Side-chain swaps in a minibinder against a bacterial DUF7661 domain-containing protein

The starting design is a helical minibinder of 73 residues, set against a bacterial DUF7661 domain-containing protein.

Target sequence: MEKYRFNVFGRIIAIERAQAQWRCFNVGADGKRAPALLAIPCDVTHAELAQYLYDIYHESAAASDQDIFEITPGTTNPSPRSSS

Starting binder sequence: SEEARTRRQIADVLRAMEEQIGRFRRFLAAAAGGLLPEEKRRRGVTVERIRRIFRYQMEYLTRTLISLLKALQ

The two are predicted to dock like this:
Amino acid sequence: MEKYRFNVFGRIIAIERAQAQWRCFNVGADGKRAPALLAIPCDVTHAELAQYLYDIYHESAAASDQDIFEITPGTTNPSPRSSS
Amino acid sequence: SEEARTRRQIADVLRAMEEQIGRFRRFLAAAAGGLLPEEKRRRGVTVERIRRIFRYQMEYLTRTLISLLKALQ
């Protein structure tokens, strides 16, 4: 299942592709998800999601020192190899 | 209860509608007055694009509201 996360001027929005539809969630500071009250047309591609979110929330750009960008999945820190 | 949760969801949808309408009205007023922020123009934010997105959001919110109202019957 396609799952993406975006920083939207400091807010975290999770977006999933399910049943040929985009499902959107607000992610709170506690990490809990609640359904967001916004819709993204099914023909919007993954590459277009950041711009679509900007077009919805663009008014917030003037009040924020942050931008809109996709949050890459966390990279597991590889353990240093050690000789034993 | 289910009814209490549904009434809360209705209130949330109405608040979301008010937010969308407010953003759209302020955007149109700024565009009409020649006060659209330079950052928005640079990012390709146009009246046509914002209108299309506003319409799509309002259609979604309206469908959601109608569905919630039916659940209260």
């Amino acid at each position: 299942m396609e799952k993406y996360r975006f920083n939207v001027f400091g807010r975290i929005i999770a977006i999933e592709r399910a049943q040929a539809q985009w499902r959107c969630f607000n992610v709170g500071a506690d990490g809990k998800r609640a359904p967001a009250l916004l819709a993204i047309p099914c023909d919007v591609t993954h590459a277009e999601l950041a711009q679509y979110l900007y077009d919805i929330y663009h008014e917030s750009a003037a009040a924020s020192d942050q931008d809109i960008f996709e949050i890459t999945p966390g990279t597991t820190n590889p353990s240093p190899r050690s000789s034993s | 209860s289910e009814e209490a949760r549904t009434r809360r969801q209705i209130a949330d949808v109405l608040r979301a509608m008010e937010e969308q309408i407010g953003r759209f009205r302020r955007f149109l007023a700024a565009a009409a007055g020649g006060l659209l922020p330079e950052e928005k123009r640079r990012r390709g934010v146009t009246v046509e694009r914002i209108r299309r997105i506003f319409r799509y959001q309002m259609e979604y919110l309206t469908r959601t509201l109608i569905s919630l109202l039916k659940a209260l019957q």

The binder's first helix reaches from target Leu37 to Glu59, while its second helix and the following loop meet target Tyr54, His58 and Asp67. Its third helix lies along the target loop from Leu37 to Pro41 and against the helix bearing target Tyr52 and Asp55. All structures here are predicted, and every effect on binding is a model's judgement of the interface, with nothing measured.

1. Q: Binder Tyr60, in the third helix, rests against target Leu37, Leu38 and Ala39. What does swapping Tyr60 to Phe do? A: Computed binding holds level, and the starting design remains the current lead. Phe touches the same loop residues, which suggests that the ring does the work and the hydroxyl adds little.

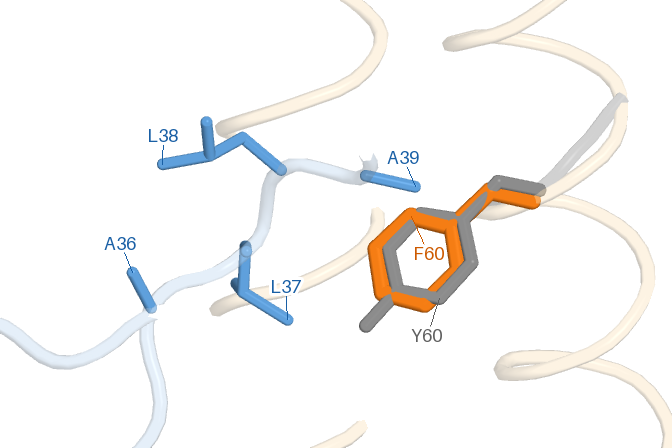
Tyr60 to Phe, with the old side chain gray, the new one orange and target Ala36, Leu37, Leu38 and Ala39 blue. In every panel, a dashed line is a polar contact in that particular model; the text follows the consensus of the predictions, so the two can differ.

2. Q: In the second helix, binder Arg43 lies against target Tyr54 and forms a salt bridge with target Asp67. What follows from Arg43 to Phe? A: The prediction hardly moves, and the swap is set aside. Phe gives up the salt bridge, keeps the Tyr54 contact and makes a backbone hydrogen bond to target Gln51. Covering Tyr54 may matter more here than carrying a charge.

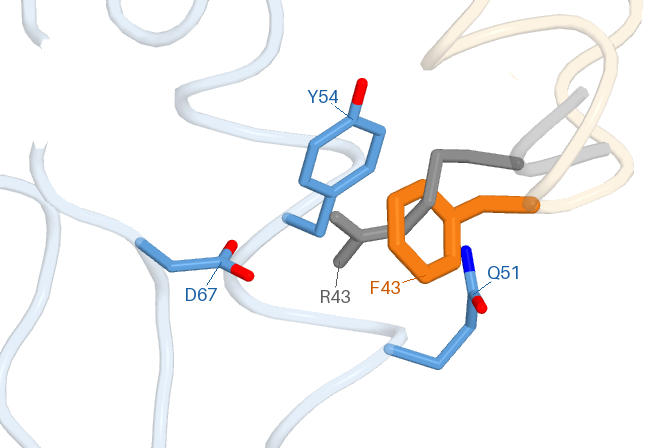
Arg43 to Phe, with target Gln51, Tyr54 and Asp67.

3. Q: Binder Phe27, in the first helix, leans on target His58. How does Phe27 to Leu fare? A: Computed binding is about the same, so Phe stays. The smaller Leu only grazes His58, implying that this ring contact contributes little.

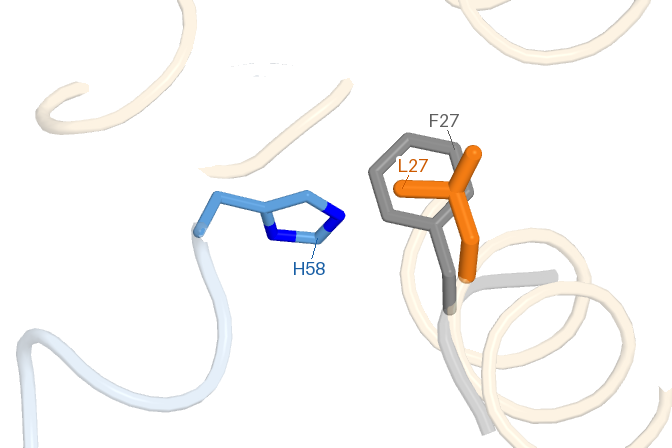
Phe27 to Leu, beside target His58.

4. Q: Binder Ile53, in the third helix, sits against target Tyr52 and Asp55. What comes of Ile53 to Val, which is shorter by one carbon? A: Computed binding goes up, and this becomes the current lead. Val keeps both contacts and adds target Ile56. A smaller branched side chain may let the two helices settle together more closely.

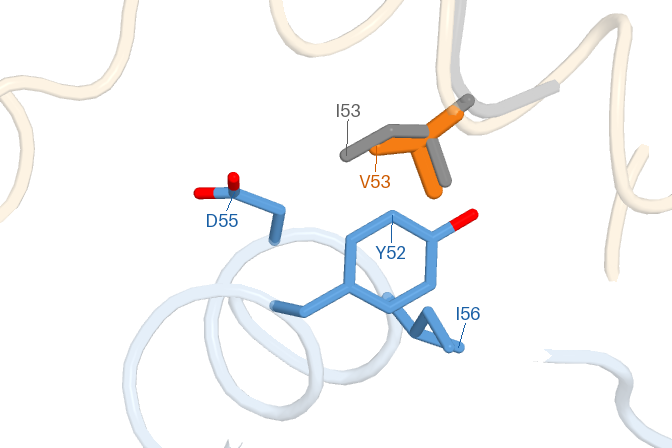
Ile53 to Val, with target Tyr52, Asp55 and Ile56.

5. Q: Farther along the third helix, binder Leu61 touches target Leu37. What happens with Leu61 to Tyr? A: There is no clear predicted change, and Leu is retained. Tyr keeps the contact and adds a hydrogen bond to the Leu37 backbone. Such a bond may only repay the cost of taking both partners away from water.

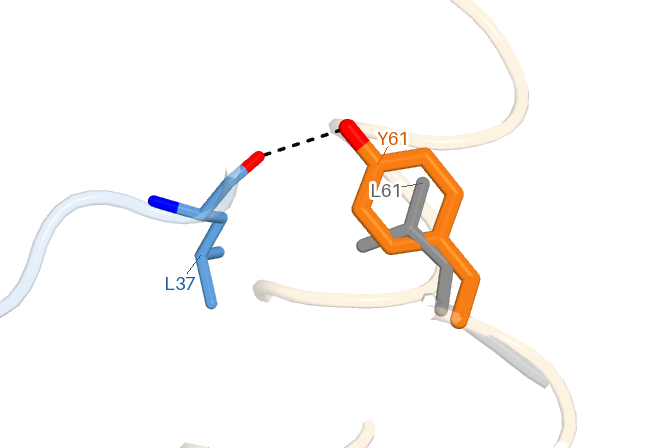
Leu61 to Tyr, beside target Leu37.

6. Q: Binder Arg23 hydrogen-bonds to the backbone of target Ile56 and touches Glu59. Binder Lys40 touches and hydrogen-bonds to target His58, and binder Arg43 meets target Gln51, Tyr54 and Asp67. What do Arg23 to Lys, Lys40 to Val and Arg43 to Lys do together? A: They leave computed binding much as it was, and none is kept. Lys23 holds the backbone bond but leaves Glu59, Val40 touches His58 without a hydrogen bond, and Lys43 preserves its position's contacts. The lost contacts may be minor, though opposing effects could also cancel.

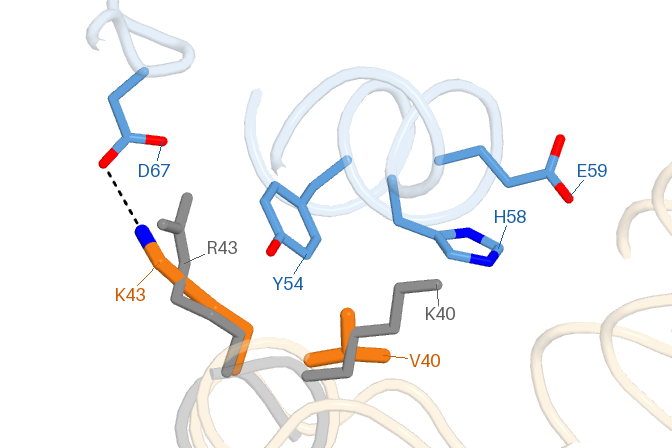
Arg43 to Lys and Lys40 to Val, with target Tyr54, His58, Glu59 and Asp67.

7. Q: Binder Arg43 covers target Tyr54, pairs with Asp67 and makes a backbone hydrogen bond to Gln51. What about Arg43 to Asn? A: Computed binding goes down, so Arg stays. Asn keeps only the Gln51 bond, and binder Lys40 loses its hydrogen bond to target His58. Since Phe does without the salt bridge at no evident cost, uncovering Tyr54 is the likelier cause.

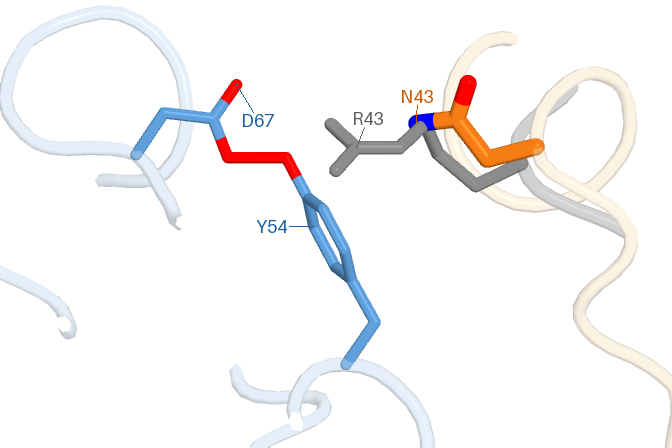
Arg43 to Asn, with target Tyr54 and Asp67.

8. Q: In the second helix, binder Glu39 just brushes target Tyr54, while binder Arg43 engages target Gln51, Tyr54 and Asp67. In the third, binder Tyr56 covers target Ala39, Ile40 and Pro41. How do Glu39 to Arg, Arg43 to Lys and Tyr56 to Trp fare as a set? A: The result is a predicted loss, and the current lead stands. Arg39 hydrogen-bonds to the backbone of target Asp65 and Gln66 and pairs with Asp67, Lys43 keeps the old contacts, and Trp56 loses target Ile40. The bulky Trp may fit the loop poorly, but the contacts do not single out a cause.

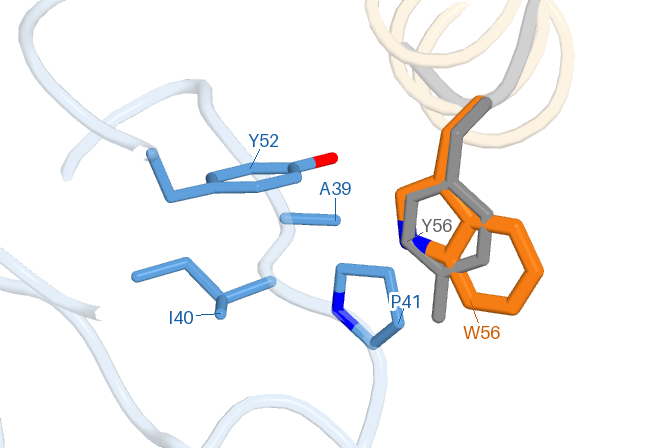
Tyr56 to Trp, with target Ala39, Ile40, Pro41 and Tyr52.

9. Q: Binder Ile50, early in the third helix, presses against target Asp55. What does Ile50 to Gln bring? A: It brings a predicted gain, and Gln50 joins Val53 in the current lead. Gln hydrogen-bonds to the Asp55 backbone, and binder Lys40 gains a bond to the backbone of target His58, although some nonpolar contacts elsewhere drop away. An amide probably suits this polar spot better than a hydrocarbon does.

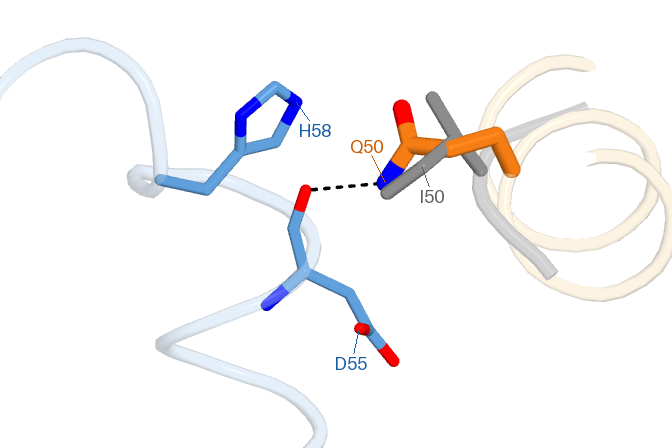
Ile50 to Gln, with target Asp55 and His58.

10. Q: Binder Val13 and Leu61 meet target Leu37 from the first and third helices, and binder Tyr56 spans target Ala39 to Pro41. What is the effect of Val13 to Phe, Tyr56 to Arg and Leu61 to Lys? A: Computed binding goes down sharply, and all three are dropped. Phe13 still contacts Leu37, but Lys61 scarcely reaches it. Arg56 keeps Pro41 and trades its other contacts for a salt bridge with target Asp43. Placing charges along a largely nonpolar loop is a plausible cause, though no single swap can be blamed.

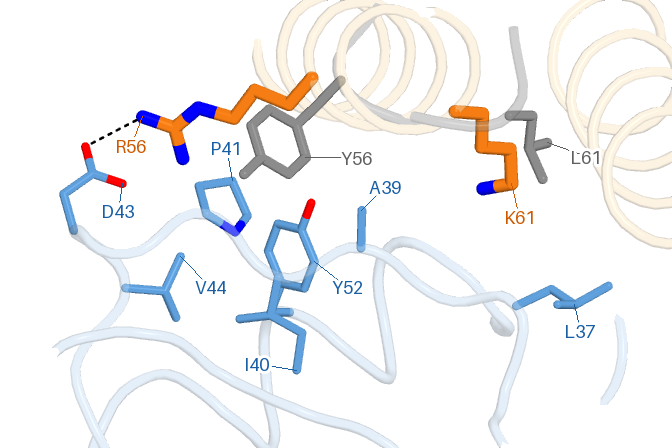
Tyr56 to Arg and Leu61 to Lys, with target residues including Leu37, Ala39, Pro41 and Asp43.

11. Q: Binder Arg26, in the first helix, forms a salt bridge with target Glu59. Where does Arg26 to Tyr take the design? A: The predicted loss is large, and Arg remains. Tyr lies against Glu59 but cannot balance its charge. Binder Lys40 now pairs with Glu59 and gives up its bond to the backbone of target His58. The original charge pair appears important, and Lys40 seems a poor substitute.

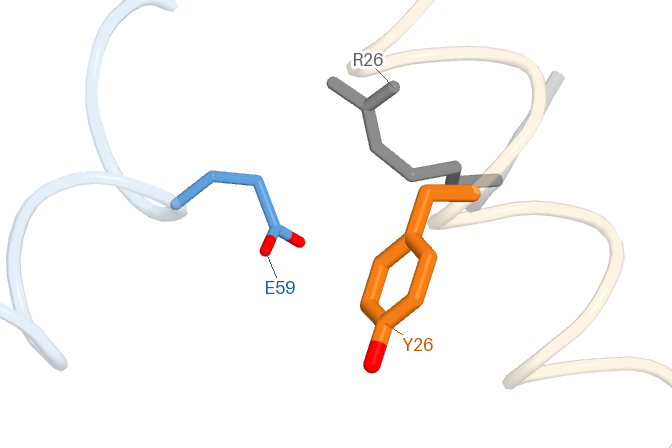
Arg26 to Tyr, beside target Glu59.

12. Q: The ring of binder Tyr56 lies over target Ala39, Ile40 and Pro41. What happens with Tyr56 to Val? A: Computed binding stays roughly even, and the current lead is unchanged. Val keeps Ala39 and Pro41, while binder Arg52 finds a salt bridge with target Asp43. A small nonpolar side chain seems sufficient here.

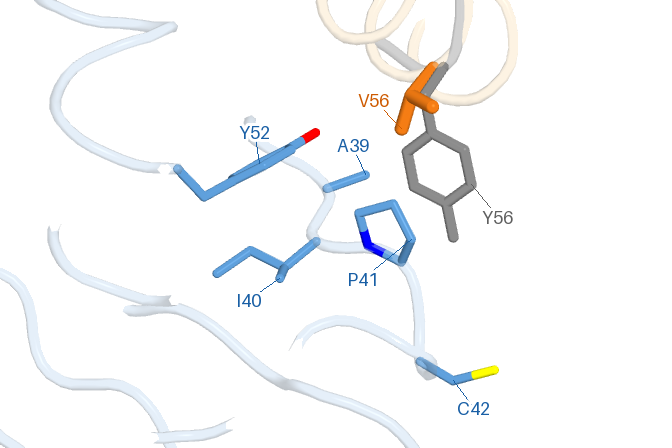
Tyr56 to Val, with target Ala39, Ile40, Pro41, Cys42 and Tyr52.

13. Q: Binder Tyr60 still rests on target Leu37, Leu38 and Ala39. How does Tyr60 to Phe fare now that the binder carries Gln50 and Val53? A: Again the prediction is flat, and the swap is not taken up. Phe makes the same contacts, supporting the idea that the hydroxyl is dispensable.

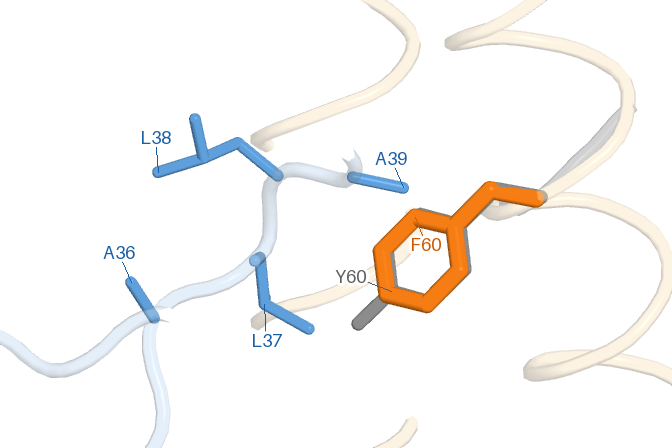
Tyr60 to Phe, with target Ala36, Leu37, Leu38 and Ala39.

14. Q: Binder Lys40, in the second helix, touches target His58 and hydrogen-bonds to both its side chain and its backbone. What does Lys40 to Gln do? A: Little changes in computed binding, so Lys stays. Gln loses the backbone bond, keeps the other His58 contacts and reaches target Tyr54. Binder Arg23 gains hydrogen bonds to target His58 and the Asp55 backbone, which may compensate.

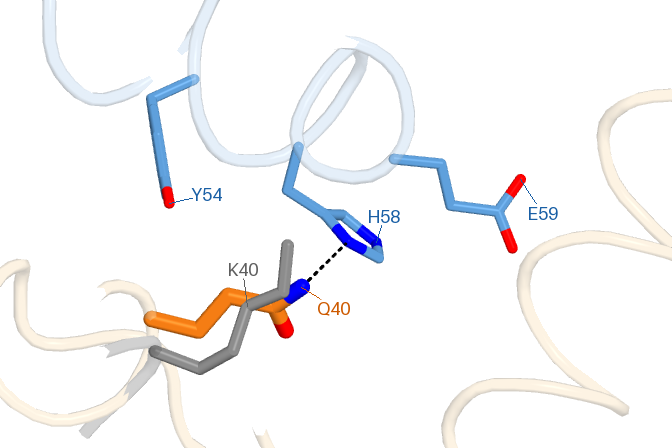
Lys40 to Gln, with target Tyr54, His58 and Glu59.

15. Q: Binder Lys40 bonds to target His58, while binder Tyr56 and Tyr60 cover the target loop from Leu37 to Pro41. What comes of combining Lys40 to Val, Tyr56 to Val and Tyr60 to Phe? A: Computed binding goes up, and all three enter the current lead. Val40 touches target His58, Val56 meets target Ala39 and Pro41, and Phe60 keeps the old loop contacts. Binder Arg52 now lies against target Pro41 and pairs with Asp43. Both Tyr swaps are neutral alone and Val40 is untested alone, so the gain may come from Val40 or from the combination.

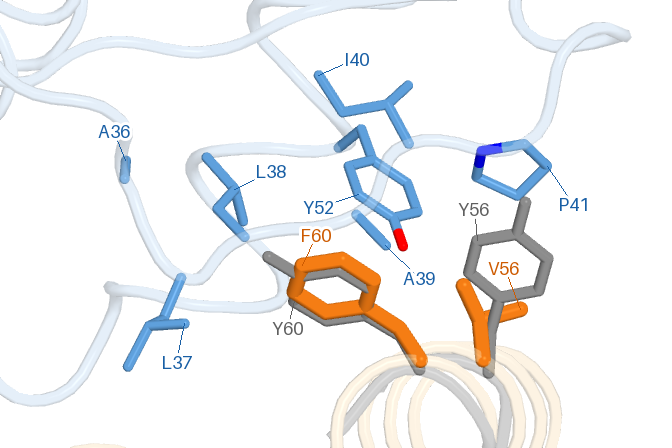
Tyr60 to Phe and Tyr56 to Val, with target Ala36 through Pro41 and Tyr52.

16. Q: Binder Val45, in the loop between the second and third helices, sits against target Tyr54. What follows from Val45 to Asn? A: A predicted loss follows, and Val is kept. Asn touches target Tyr54 and Asp55, while binder Arg52 slips off target Pro41. A polar amide is probably a poorer partner than Val for the Tyr54 ring.

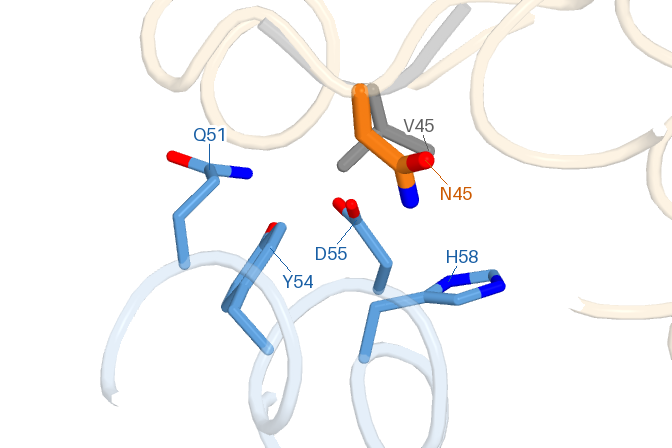
Val45 to Asn, with target Gln51, Tyr54, Asp55 and His58.

17. Q: Binder Arg26 pairs with target Glu59, and binder Arg52 meets target Pro41 and Asp43. Binder Gln57 hydrogen-bonds to target Tyr52 and the Ala39 backbone. What do Arg26 to Val, Arg52 to Phe and Gln57 to Ala do together? A: Computed binding goes down, and the set is discarded. Val26 and Ala57 have no lasting hold on the target, while binder Phe52 touches target Pro41 and Tyr52. The missing salt bridges and hydrogen bonds are the likely cause, in keeping with trial 11, but their shares cannot be separated.

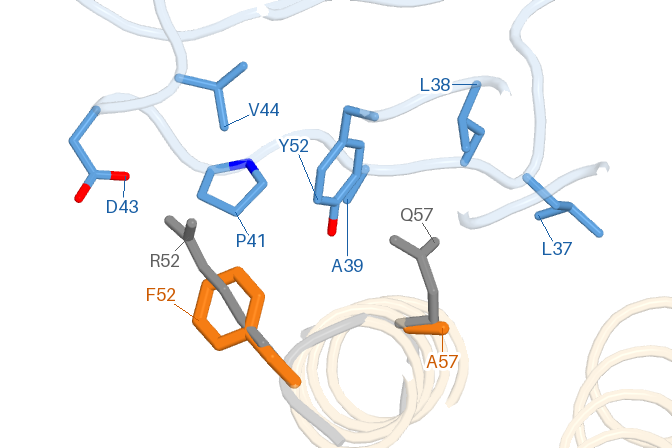
Arg52 to Phe and Gln57 to Ala, with target residues including Ala39, Pro41, Asp43 and Tyr52.

18. Q: Binder Arg52, in the third helix, rests on target Pro41 and forms a salt bridge with Asp43. What about Arg52 to Leu alone? A: Predicted binding is essentially unchanged, and the current lead stands. Leu makes no consistent contact with the target, so this salt bridge appears to be worth less than that of binder Arg26.

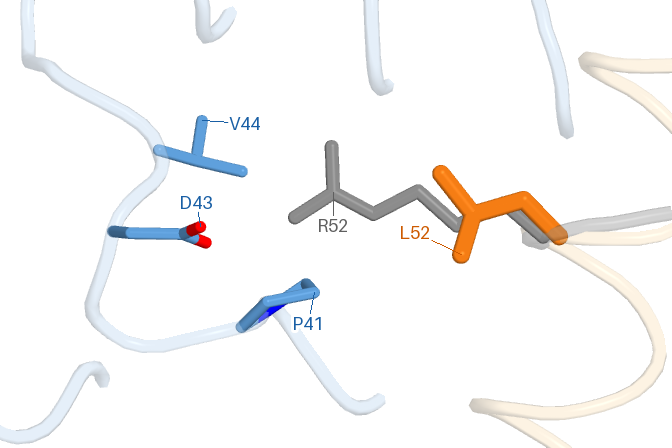
Arg52 to Leu, with target Pro41, Asp43 and Val44.

The best design overall comes from trial 15 and carries Lys40 to Val, Ile50 to Gln, Ile53 to Val, Tyr56 to Val and Tyr60 to Phe. Its computed binding is far above that of the start, and its interface is predicted with confidence.

Final binder sequence: SEEARTRRQIADVLRAMEEQIGRFRRFLAAAAGGLLPEEVRRRGVTVERQRRVFRVQMEFLTRTLISLLKALQ

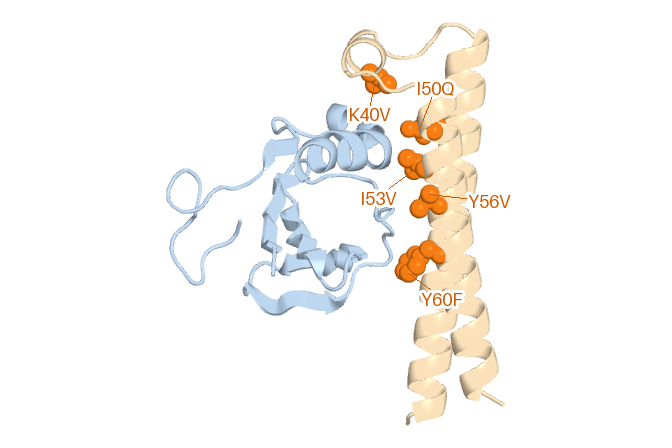
The whole final complex, with the target pale blue, the binder pale orange and the side chains that differ from the start as orange spheres.

Along the target's helical face, the predictions favor a small nonpolar Val at binder position 53, against target Tyr52 and Ile56, and a hydrogen-bonding Gln at 50, against the backbone of target Asp55. They also favor Arg at 26, paired with target Glu59. Target Tyr54 is best covered by a long or aromatic side chain at binder position 43 and a nonpolar one at 45.

Along the target loop from Leu37 to Pro41, they favor nonpolar cover from binder positions 13, 56, 60 and 61, with Val56 and Phe60 helping as a set with Val40, which sits by target His58. The hydrogen bonds of binder Gln57 look worth keeping, though they are never tested alone, while binder positions 27 and 52 tolerate Leu.

The predictions argue against removing the charge at binder position 26 or placing a short polar Asn at 43 or 45. Less certainly, since the evidence comes from combined swaps, they argue against extra bulk or charge facing the nonpolar part of the target loop.